# Side chains at a nanobody–monooxygenase interface

The target is an antibiotic biosynthesis monooxygenase from Actinomycetes.

Target sequence: MTDVREPTVRTWSATADAEGAGNYIRYFTGTLLPELRKLPGFEGAYLLRRDLDGNGTVELTAHTFWASPAAIRAFAGDDITVAIVEPEARAMLLEFDRAATHRSVAADARG

Starting nanobody, numbered sequentially along the chain: DVQLVESGGGLVQAGGSLRLSCAASGFTFSDDRMYWGRQAPGKGREWVSGINAENGGTAYAKSVKGRFTISRDNAKNTLYLQMNNLKPEDTALYYCARRVLTNRYKYYWGQGTQVTVSS

Modelled complex:
Amino acid sequence: MTDVREPTVRTWSATADAEGAGNYIRYFTGTLLPELRKLPGFEGAYLLRRDLDGNGTVELTAHTFWASPAAIRAFAGDDITVAIVEPEARAMLLEFDRAATHRSVAADARG
Amino acid sequence: DVQLVESGGGLVQAGGSLRLSCAASGFTFSDDRMYWGRQAPGKGREWVSGINAENGGTAYAKSVKGRFTISRDNAKNTLYLQMNNLKPEDTALYYCARRVLTNRYKYYWGQGTQVTVSS
């Protein structure tokens, strides 16, 4: 089967308290990213944070960049909209998206 | 195919220690991140600890941090959990798990070994 390049961003969000957010960032950078970099078609990631209201809740949003939806299927399975949140990560988070969203890259001006 | 066999469980008094082992076969043990989980009666599975394949990085659930130590011996294809200062709430079926991210994000589980902590 021939893969067609169709650059795609996969987006997922969660919330955590400050300690959980710090732990998730370490998990993302120290555990998940090294494994993702081994996957064919993985092209990089941003992990974004936004402090919510005065109660110490932090929003985390991951954007992962992929060469095509086919590359994402190798990672996430046939239904790529199902979010995969490992038990270790769940222990760090207050709430998290059960689904991931996907967008084609219309323009890429990062430099 | 993939087999994970836990051992080392038993009955122990509070404050005591146990060392669990998980013998692995049917895959290249050194390539995969490994986990310990547990399931207390009438409750769902709870993640306990994980250990990376490459960098040896470890992580622990808050309830066990400082008391439990995960380790691996890649030459013996064996995963370990040293459990110290055990509490009655640590009573559970303990199982090891293999995570395969690069092969459609699969988990493989052992059958488990029972740990019972008496007061």

All structures and effects on binding described here come from computed models of the complex, not from measurements.

## The CDR loops and the target's helices

Round 1 applies Tyr35Arg + Ala59Leu + Arg104Thr, and the variant ranks worse than the start, which remains the running best. In the starting binder, Tyr35 of CDR1 hydrogen-bonds to target Glu86, while Ala59 only brushes target Glu88 and Arg104 grazes target Ala74 and Phe75. The variant cannot be placed reliably on the target. Losing the tyrosine's bond may contribute, but the mutations cannot be judged separately.

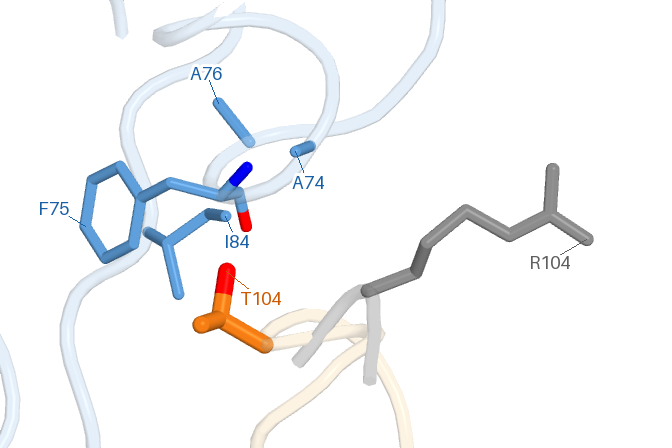
Arg104Thr, overlaid on the earlier pose, with the old side chain gray, the new one orange and target Ala74, Phe75, Ala76 and Ile84 blue. Throughout, dashed lines are the polar contacts of just the one model drawn; some don't hold up in repeat predictions, and the text doesn't count them.

Round 2 tries Gly57Phe, which ranks far better and becomes the running best. Glycine at this CDR2 position has no lasting contact, whereas phenylalanine lies against target Tyr27, Thr31, Glu88 and Met92. The ring probably covers a partly nonpolar surface that was left bare. Binder Arg33 also shifts, trading its packing on target Thr31 for a hydrogen bond and packing with Tyr27 and a salt bridge to Glu35.

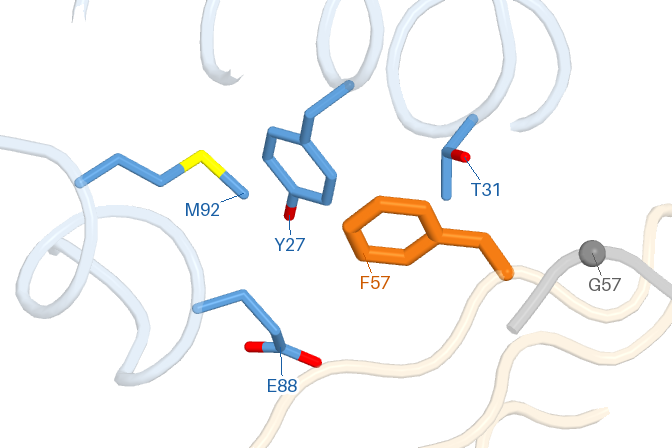
Gly57Phe beside target Tyr27, Thr31, Glu88 and Met92.

In round 3, Glu54Ala + Leu101Ile + Arg104Gly ranks worse and is set aside. Alanine gives up the salt bridge from binder Glu54 to target Lys38. Isoleucine keeps the leucine's target partners, Glu35, Leu36, Leu39 and Phe75. Glycine preserves a backbone hydrogen bond to target Phe75 but sheds the arginine's packing on Ala76, Gly77 and Ile84. Binder Arg33 also loses its newly gained contacts, so several losses could explain the decline.

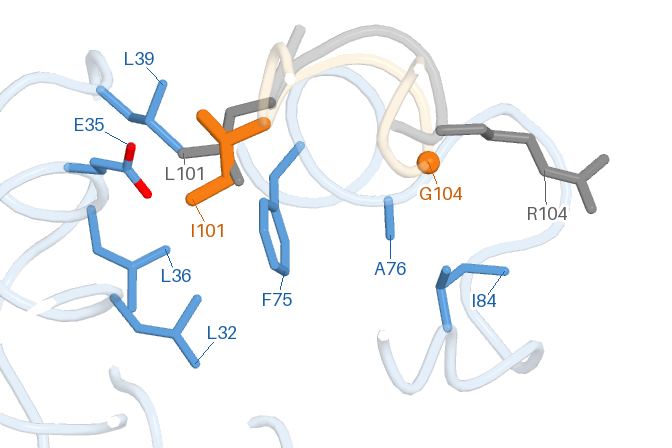
Leu101Ile and Arg104Gly among target Glu35, Leu36, Leu39, Phe75, Ala76 and Ile84.

Round 4, Arg33Lys + Arg99His + Leu101His, ranks far worse than the running best. Binder Arg33 had formed salt bridges with target Glu35, Glu86 and Glu88, and binder Arg99 with target Glu35 and Glu86. No trustworthy pose emerges for the variant. Histidine is mostly uncharged at neutral pH and more polar than leucine, so both charge pairing and the packing at binder position 101 may suffer.

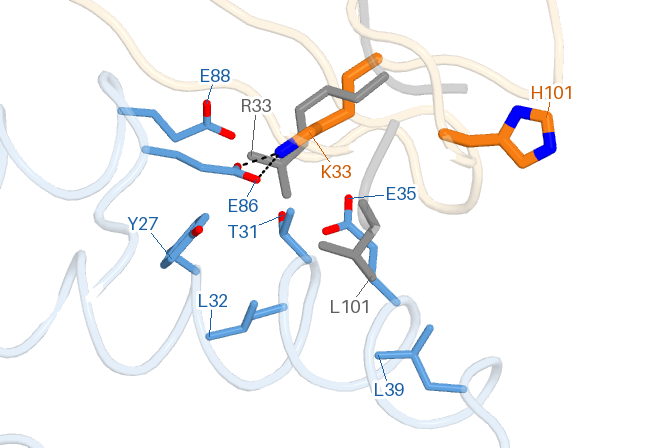
Arg33Lys and Leu101His with target Tyr27, Glu35, Leu39, Glu86 and Glu88.

## CDR3 and the surface around target Phe75

Round 5 introduces Gly56Thr + Leu101Ile + Tyr105Gly, and the design ranks far better, so all three mutations are carried forward. Binder position 56 has no stable contact before or after. Ile101 holds on to target Glu35, Leu36 and Phe75 but leaves Leu39. Binder Tyr105 had rested on target Phe75, Ile84 and Glu86, while its replacement only skims Phe75.

Elsewhere, binder Asn52 gains a hydrogen bond to the backbone of target Gly30, binder Phe57 reaches target Arg26, and binder Glu54 loses its bridge to target Lys38. Contacts at the mutated sites do not explain the gain. Removing a bulky ring may let the loops settle differently, though no mutation is isolated here.

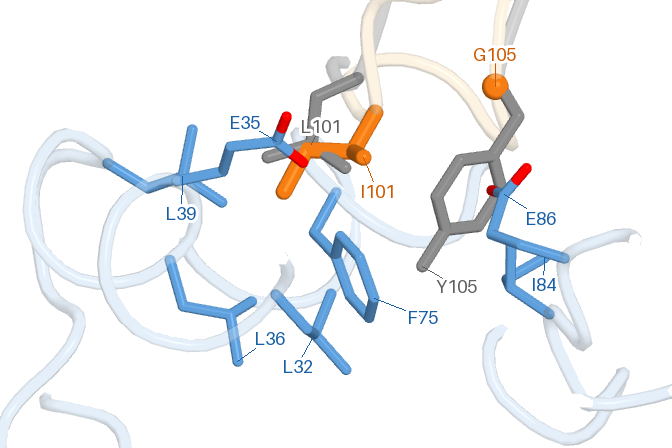
Leu101Ile and Tyr105Gly near target Glu35, Leu36, Leu39, Phe75, Ile84 and Glu86.

With Phe57Asp + Thr102Leu + Arg104Ile, round 6 ranks far worse. The binder loses the ring that sat on target Arg26, Tyr27 and Met92, along with the arginine that lay on target Ala76, Gly77 and Ile84; its Thr102 had made only glancing contact. The variant's placement is too uncertain to interpret. A small, charged aspartate is a plausible mismatch for a site that accommodates phenylalanine, but the other mutations may share the blame.

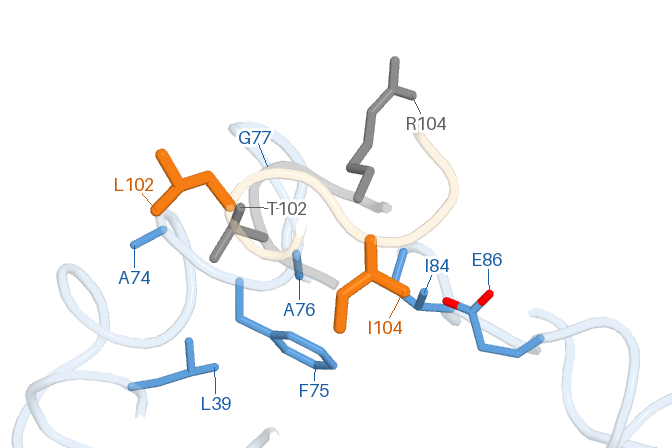
Arg104Ile and Thr102Leu, overlaid on the earlier pose, with target Leu39, Ala74, Phe75, Ala76, Gly77 and Ile84.

## Around target Thr31, Glu35 and Lys38

Round 7 makes the single mutation Arg33Asn, which ranks far worse. In the running best, this CDR1 arginine hydrogen-bonds to target Tyr27, lies along Tyr27 and Thr31, and pairs with the charges of Glu35 and Glu88. Asparagine scarcely reaches target Thr31 and Glu35, and nearby binder Tyr35 loses its hold on target Pro87 and Glu88. The acidic site appears to need a long, positively charged side chain.

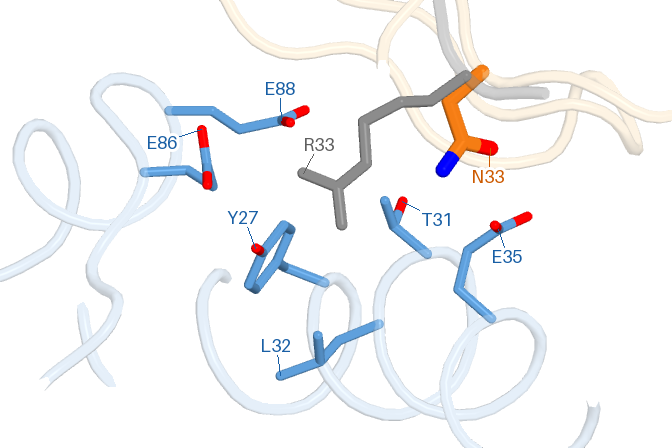
Arg33Asn facing target Tyr27, Thr31, Glu35, Glu86 and Glu88.

Ile101Tyr, in round 8, ranks worse, and isoleucine stays. Tyrosine still meets target Glu35 but exchanges Leu36 and Phe75 for Lys38 and Leu39. Further along CDR3, Asn103 loses its backbone hydrogen bond to target Phe75, and Arg104 comes away from target Ile84. The ring seems too large for the space that an aliphatic side chain occupies, and may displace the neighbouring loop.

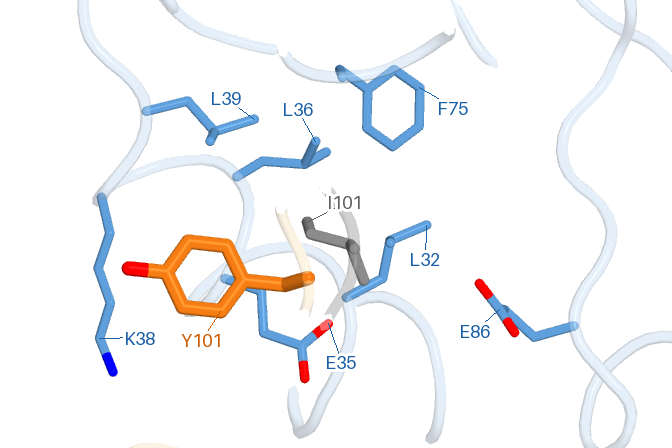
Ile101Tyr with target Glu35, Leu36, Lys38, Leu39 and Phe75.

Round 9 combines Asn52Tyr + Arg104Ile and ranks far worse. Beforehand, binder Asn52 bonds to the backbone of target Gly30 and touches Thr31, while binder Arg104 makes a backbone bond to target Phe75. The prediction offers no dependable arrangement afterwards. Tyrosine could crowd CDR2, or the branched isoleucine could strain the CDR3 backbone; this pair cannot distinguish the two.

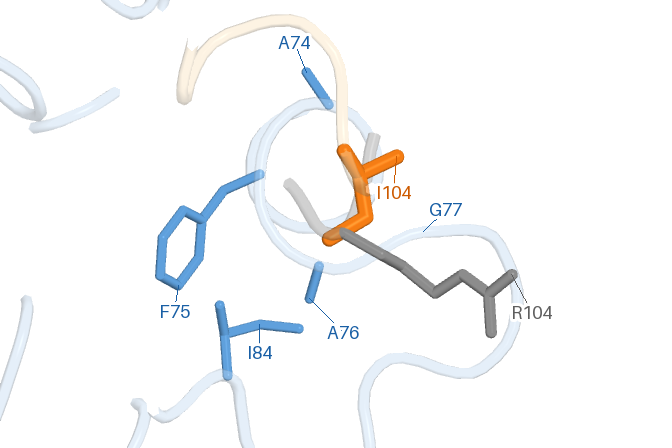
Arg104Ile beside target Ala74, Phe75, Ala76, Gly77 and Ile84.

Round 10 combines Glu54Ala + Arg104Gly, ranks better, and supplies the new running best. Binder Glu54 now only grazes target Gly30 and Pro34, and alanine makes no persistent contact. Gly104 drops the packing on target Ala76, Gly77 and Ile84 but retains the backbone bond to Phe75. Binder Asn52 and Arg99 gain packing on target Gly30 and Glu86, respectively.

Both mutations were part of the variant that ranked worse in round 3. There Glu54 still had a salt bridge to lose and Tyr105 was still in the binder, which suggests that the same mutations can carry different costs in different backgrounds.

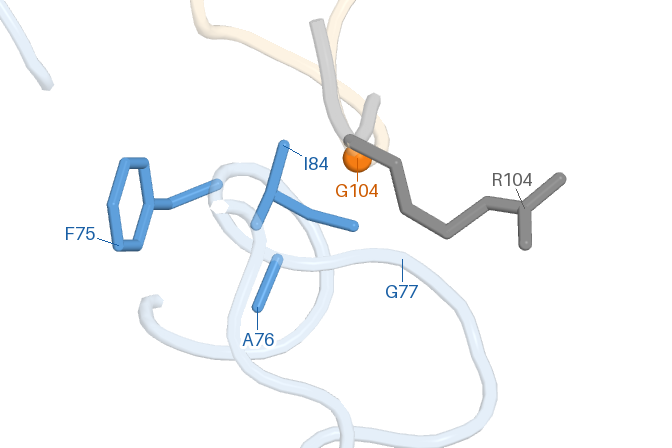
Arg104Gly beside target Phe75, Ala76, Gly77 and Ile84.

## From target Tyr27 and Glu88 to Leu39

In round 11, Arg33Tyr ranks far worse. Tyrosine leans on target Thr31 and Glu88, but reproduces neither the arginine's salt bridges to Glu35 and Glu88 nor its hydrogen bond to Tyr27. Binder Phe57 also slips off target Arg26. Read alongside the asparagine variant, this suggests that a neutral side chain serves poorly here, whether small or large.

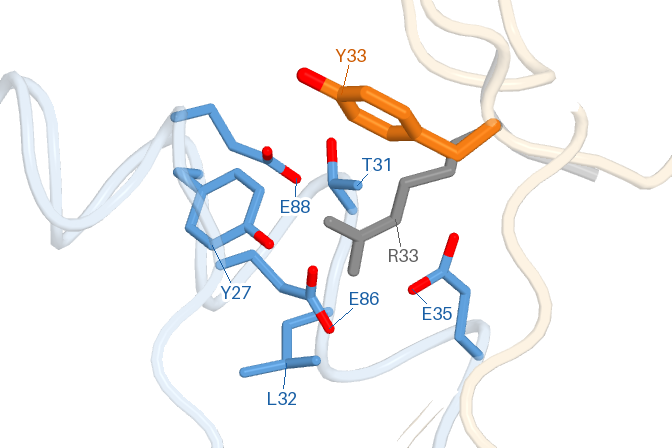
Arg33Tyr among target Tyr27, Thr31, Glu35, Glu86 and Glu88.

Round 12 tests Tyr35Trp + Phe57Asn, and the result ranks worse. Tryptophan maintains the packing on target Pro87 and Glu88 and the hydrogen bond to Glu88, but not the bond to Glu86. Asparagine bonds to the backbone of target Arg26 in place of the ring's packing on Arg26, Tyr27 and Met92. Binder Arg33 loses target Tyr27 as well. The new polar contact apparently fails to offset these combined losses.

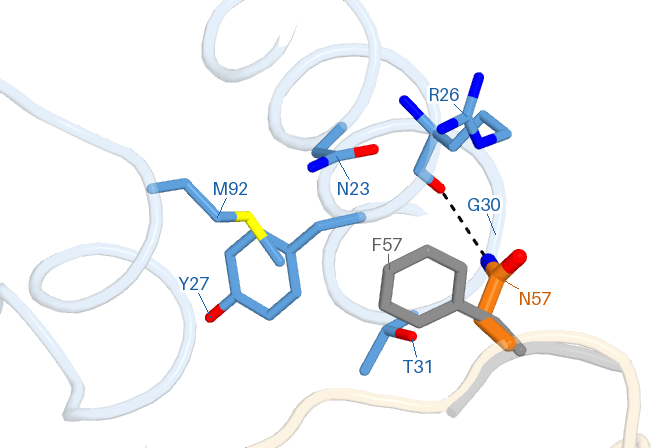
Phe57Asn with target Asn23, Arg26, Tyr27 and Met92.

Thr102Val ranks about the same in round 13, and the running best keeps threonine. Either residue only brushes target Leu39, Ala74 and Phe75, although binder Ile101 picks up contact with target Leu39 in the variant. Swapping a hydroxyl for a methyl preserves the shape, and probably matters little where contact is so light.

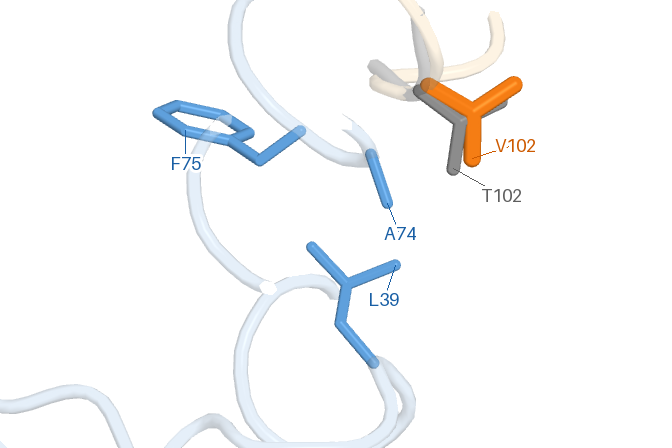
Thr102Val near target Leu39, Ala74 and Phe75.

Round 14 brings Arg33Lys + Gly104Glu, which ranks far worse. Lysine forms salt bridges with target Glu35, Glu86 and Glu88, yet lacks the arginine's contacts with Tyr27 and Thr31. Glu104 loses the backbone bond to target Phe75, and binder Ile101 parts from target Leu36. Charge alone may not replace arginine's broad, hydrogen-bonding guanidinium group, but adding a glutamate against an acidic target could equally be responsible.

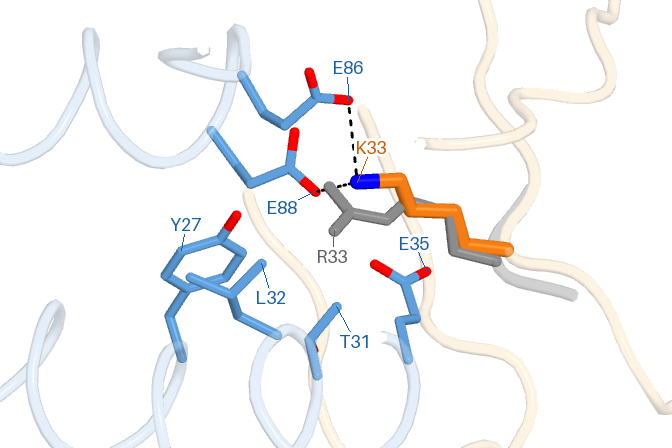
Arg33Lys facing target Tyr27, Thr31, Glu35, Glu86 and Glu88.

## Loop backbones and neighbouring side chains

The CDR2 combination Asn52Tyr + Phe57Trp + Ala59Thr ranks far worse in round 15. Tyr52 still touches target Thr31 but forfeits the hydrogen bond to the Gly30 backbone. Trp57 makes only faint contact with target Asn23, Arg26 and Met92, while Thr59 sits against target Glu88 as alanine did. Every replacement is larger, yet contact diminishes, so the enlarged loop may no longer seat properly.

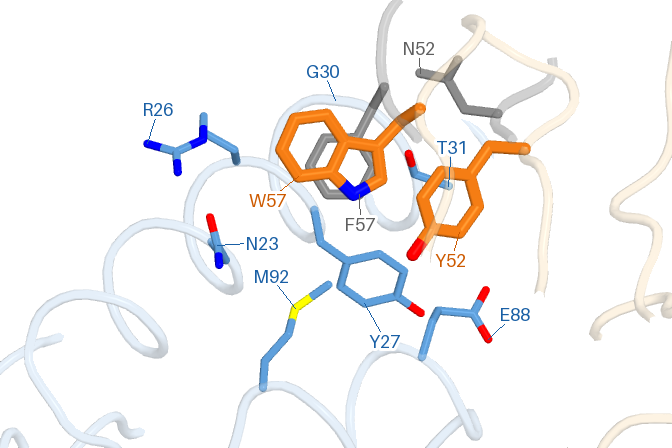
Phe57Trp and Asn52Tyr with target Asn23, Arg26, Tyr27, Gly30, Thr31 and Met92.

Round 16, Thr56Asp, leaves the ranking essentially unchanged and is not carried forward. Neither side chain engages the target consistently, just as glycine did not earlier. This binder position seems to tolerate even an added charge, despite being next to Phe57.

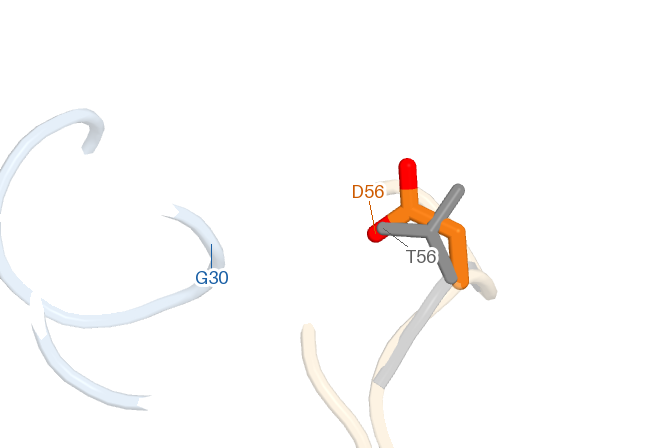
Thr56Asp shown with target Gly30.

In round 17, Asn103Gly ranks roughly level with the running best, which retains asparagine. Both residues hydrogen-bond through their backbone to the backbone of target Ala74 and Phe75, and binder Thr102 gains packing on target Leu39 in the variant. These bonds need no side chain, which probably explains why removing it makes so little difference.

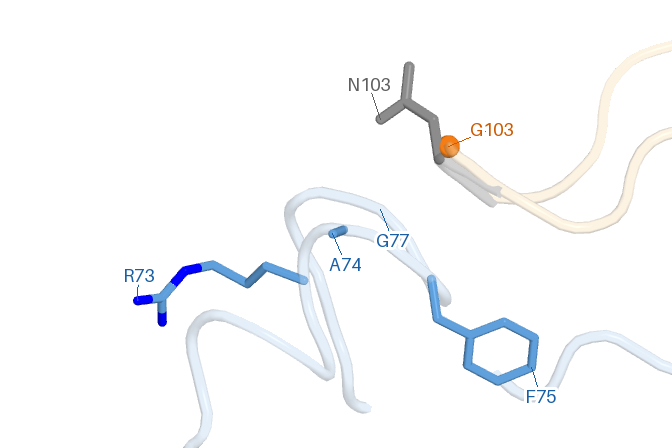
Asn103Gly alongside target Arg73, Ala74, Phe75 and Gly77.

Round 18 applies Arg33Tyr + Thr102Leu + Tyr107Lys, and the variant ranks far worse. Tyr33 again rests on target Thr31 and Glu88 without salt bridges. At binder positions that had hardly touched the target, Leu102 now meets target Leu39 and Lys107 pairs with target Glu86. Binder Arg99 switches from target Glu86 to Glu35 and Glu88. Arg33Tyr alone already ranked far worse, and these added contacts do not rescue it.

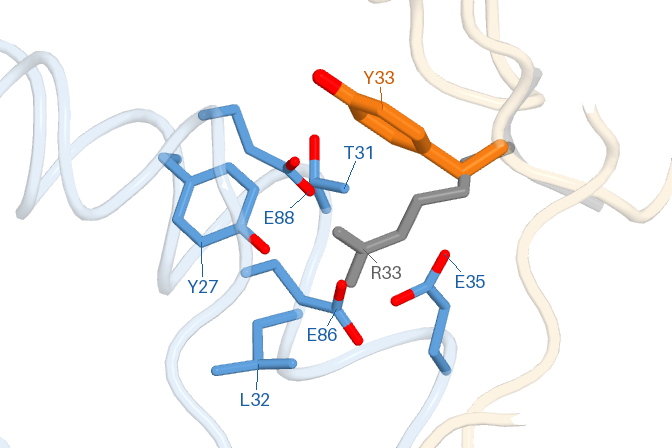
Arg33Tyr with target Tyr27, Thr31, Leu32, Glu35, Glu86 and Glu88.

## The interface as a whole

The overall best is the design from round 10, which ranks far better than the start and has a confidently predicted interface. It carries Glu54Ala + Gly56Thr + Gly57Phe + Leu101Ile + Arg104Gly + Tyr105Gly.

Final sequence: DVQLVESGGGLVQAGGSLRLSCAASGFTFSDDRMYWGRQAPGKGREWVSGINAANTFTAYAKSVKGRFTISRDNAKNTLYLQMNNLKPEDTALYYCARRVITNGGKYYWGQGTQVTVSS

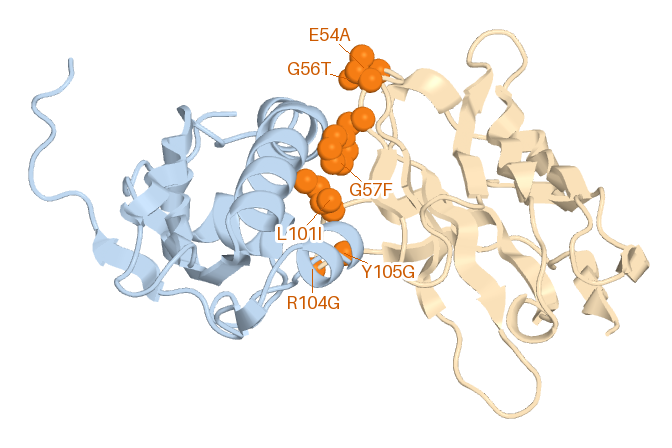
The final complex, with the target pale blue, the binder pale orange and the side chains that differ from the start as orange spheres.

The predictions favor a binder that meets the target's glutamates with positive charges and hydrogen-bond donors. Arginine at position 33 has the clearest support: it links target Tyr27, Glu35 and Glu88, and every variant replacing it ranks far worse. Binder Tyr35 bonds to target Glu86 and Glu88, and binder Arg99 pairs with target Glu86, though neither is mutated alone. Binder Asp31, never varied, adds a salt bridge to target Lys38.

Around these charges, the models favor phenylalanine at binder position 57, against target Arg26, Tyr27 and Met92, and an aliphatic residue such as isoleucine at 101, against target Leu36 and Phe75. A compact, polar Asn52 appears to suit the target's Gly30 backbone. Binder positions 103 and 104 hold the target's Ala74–Phe75 segment through backbone bonds, and glycines at 104 and 105 are favored in the final combination, without individual proof. Positions 56, 102 and 103 tolerate the single substitutions tried.

For better predicted binding, avoid replacing Arg33, putting tyrosine at 101, or disturbing the backbone pairing with target Phe75. Combined mutations also argue, less directly, against small polar residues at 57 and against enlarging 52 and 57 beyond asparagine and phenylalanine.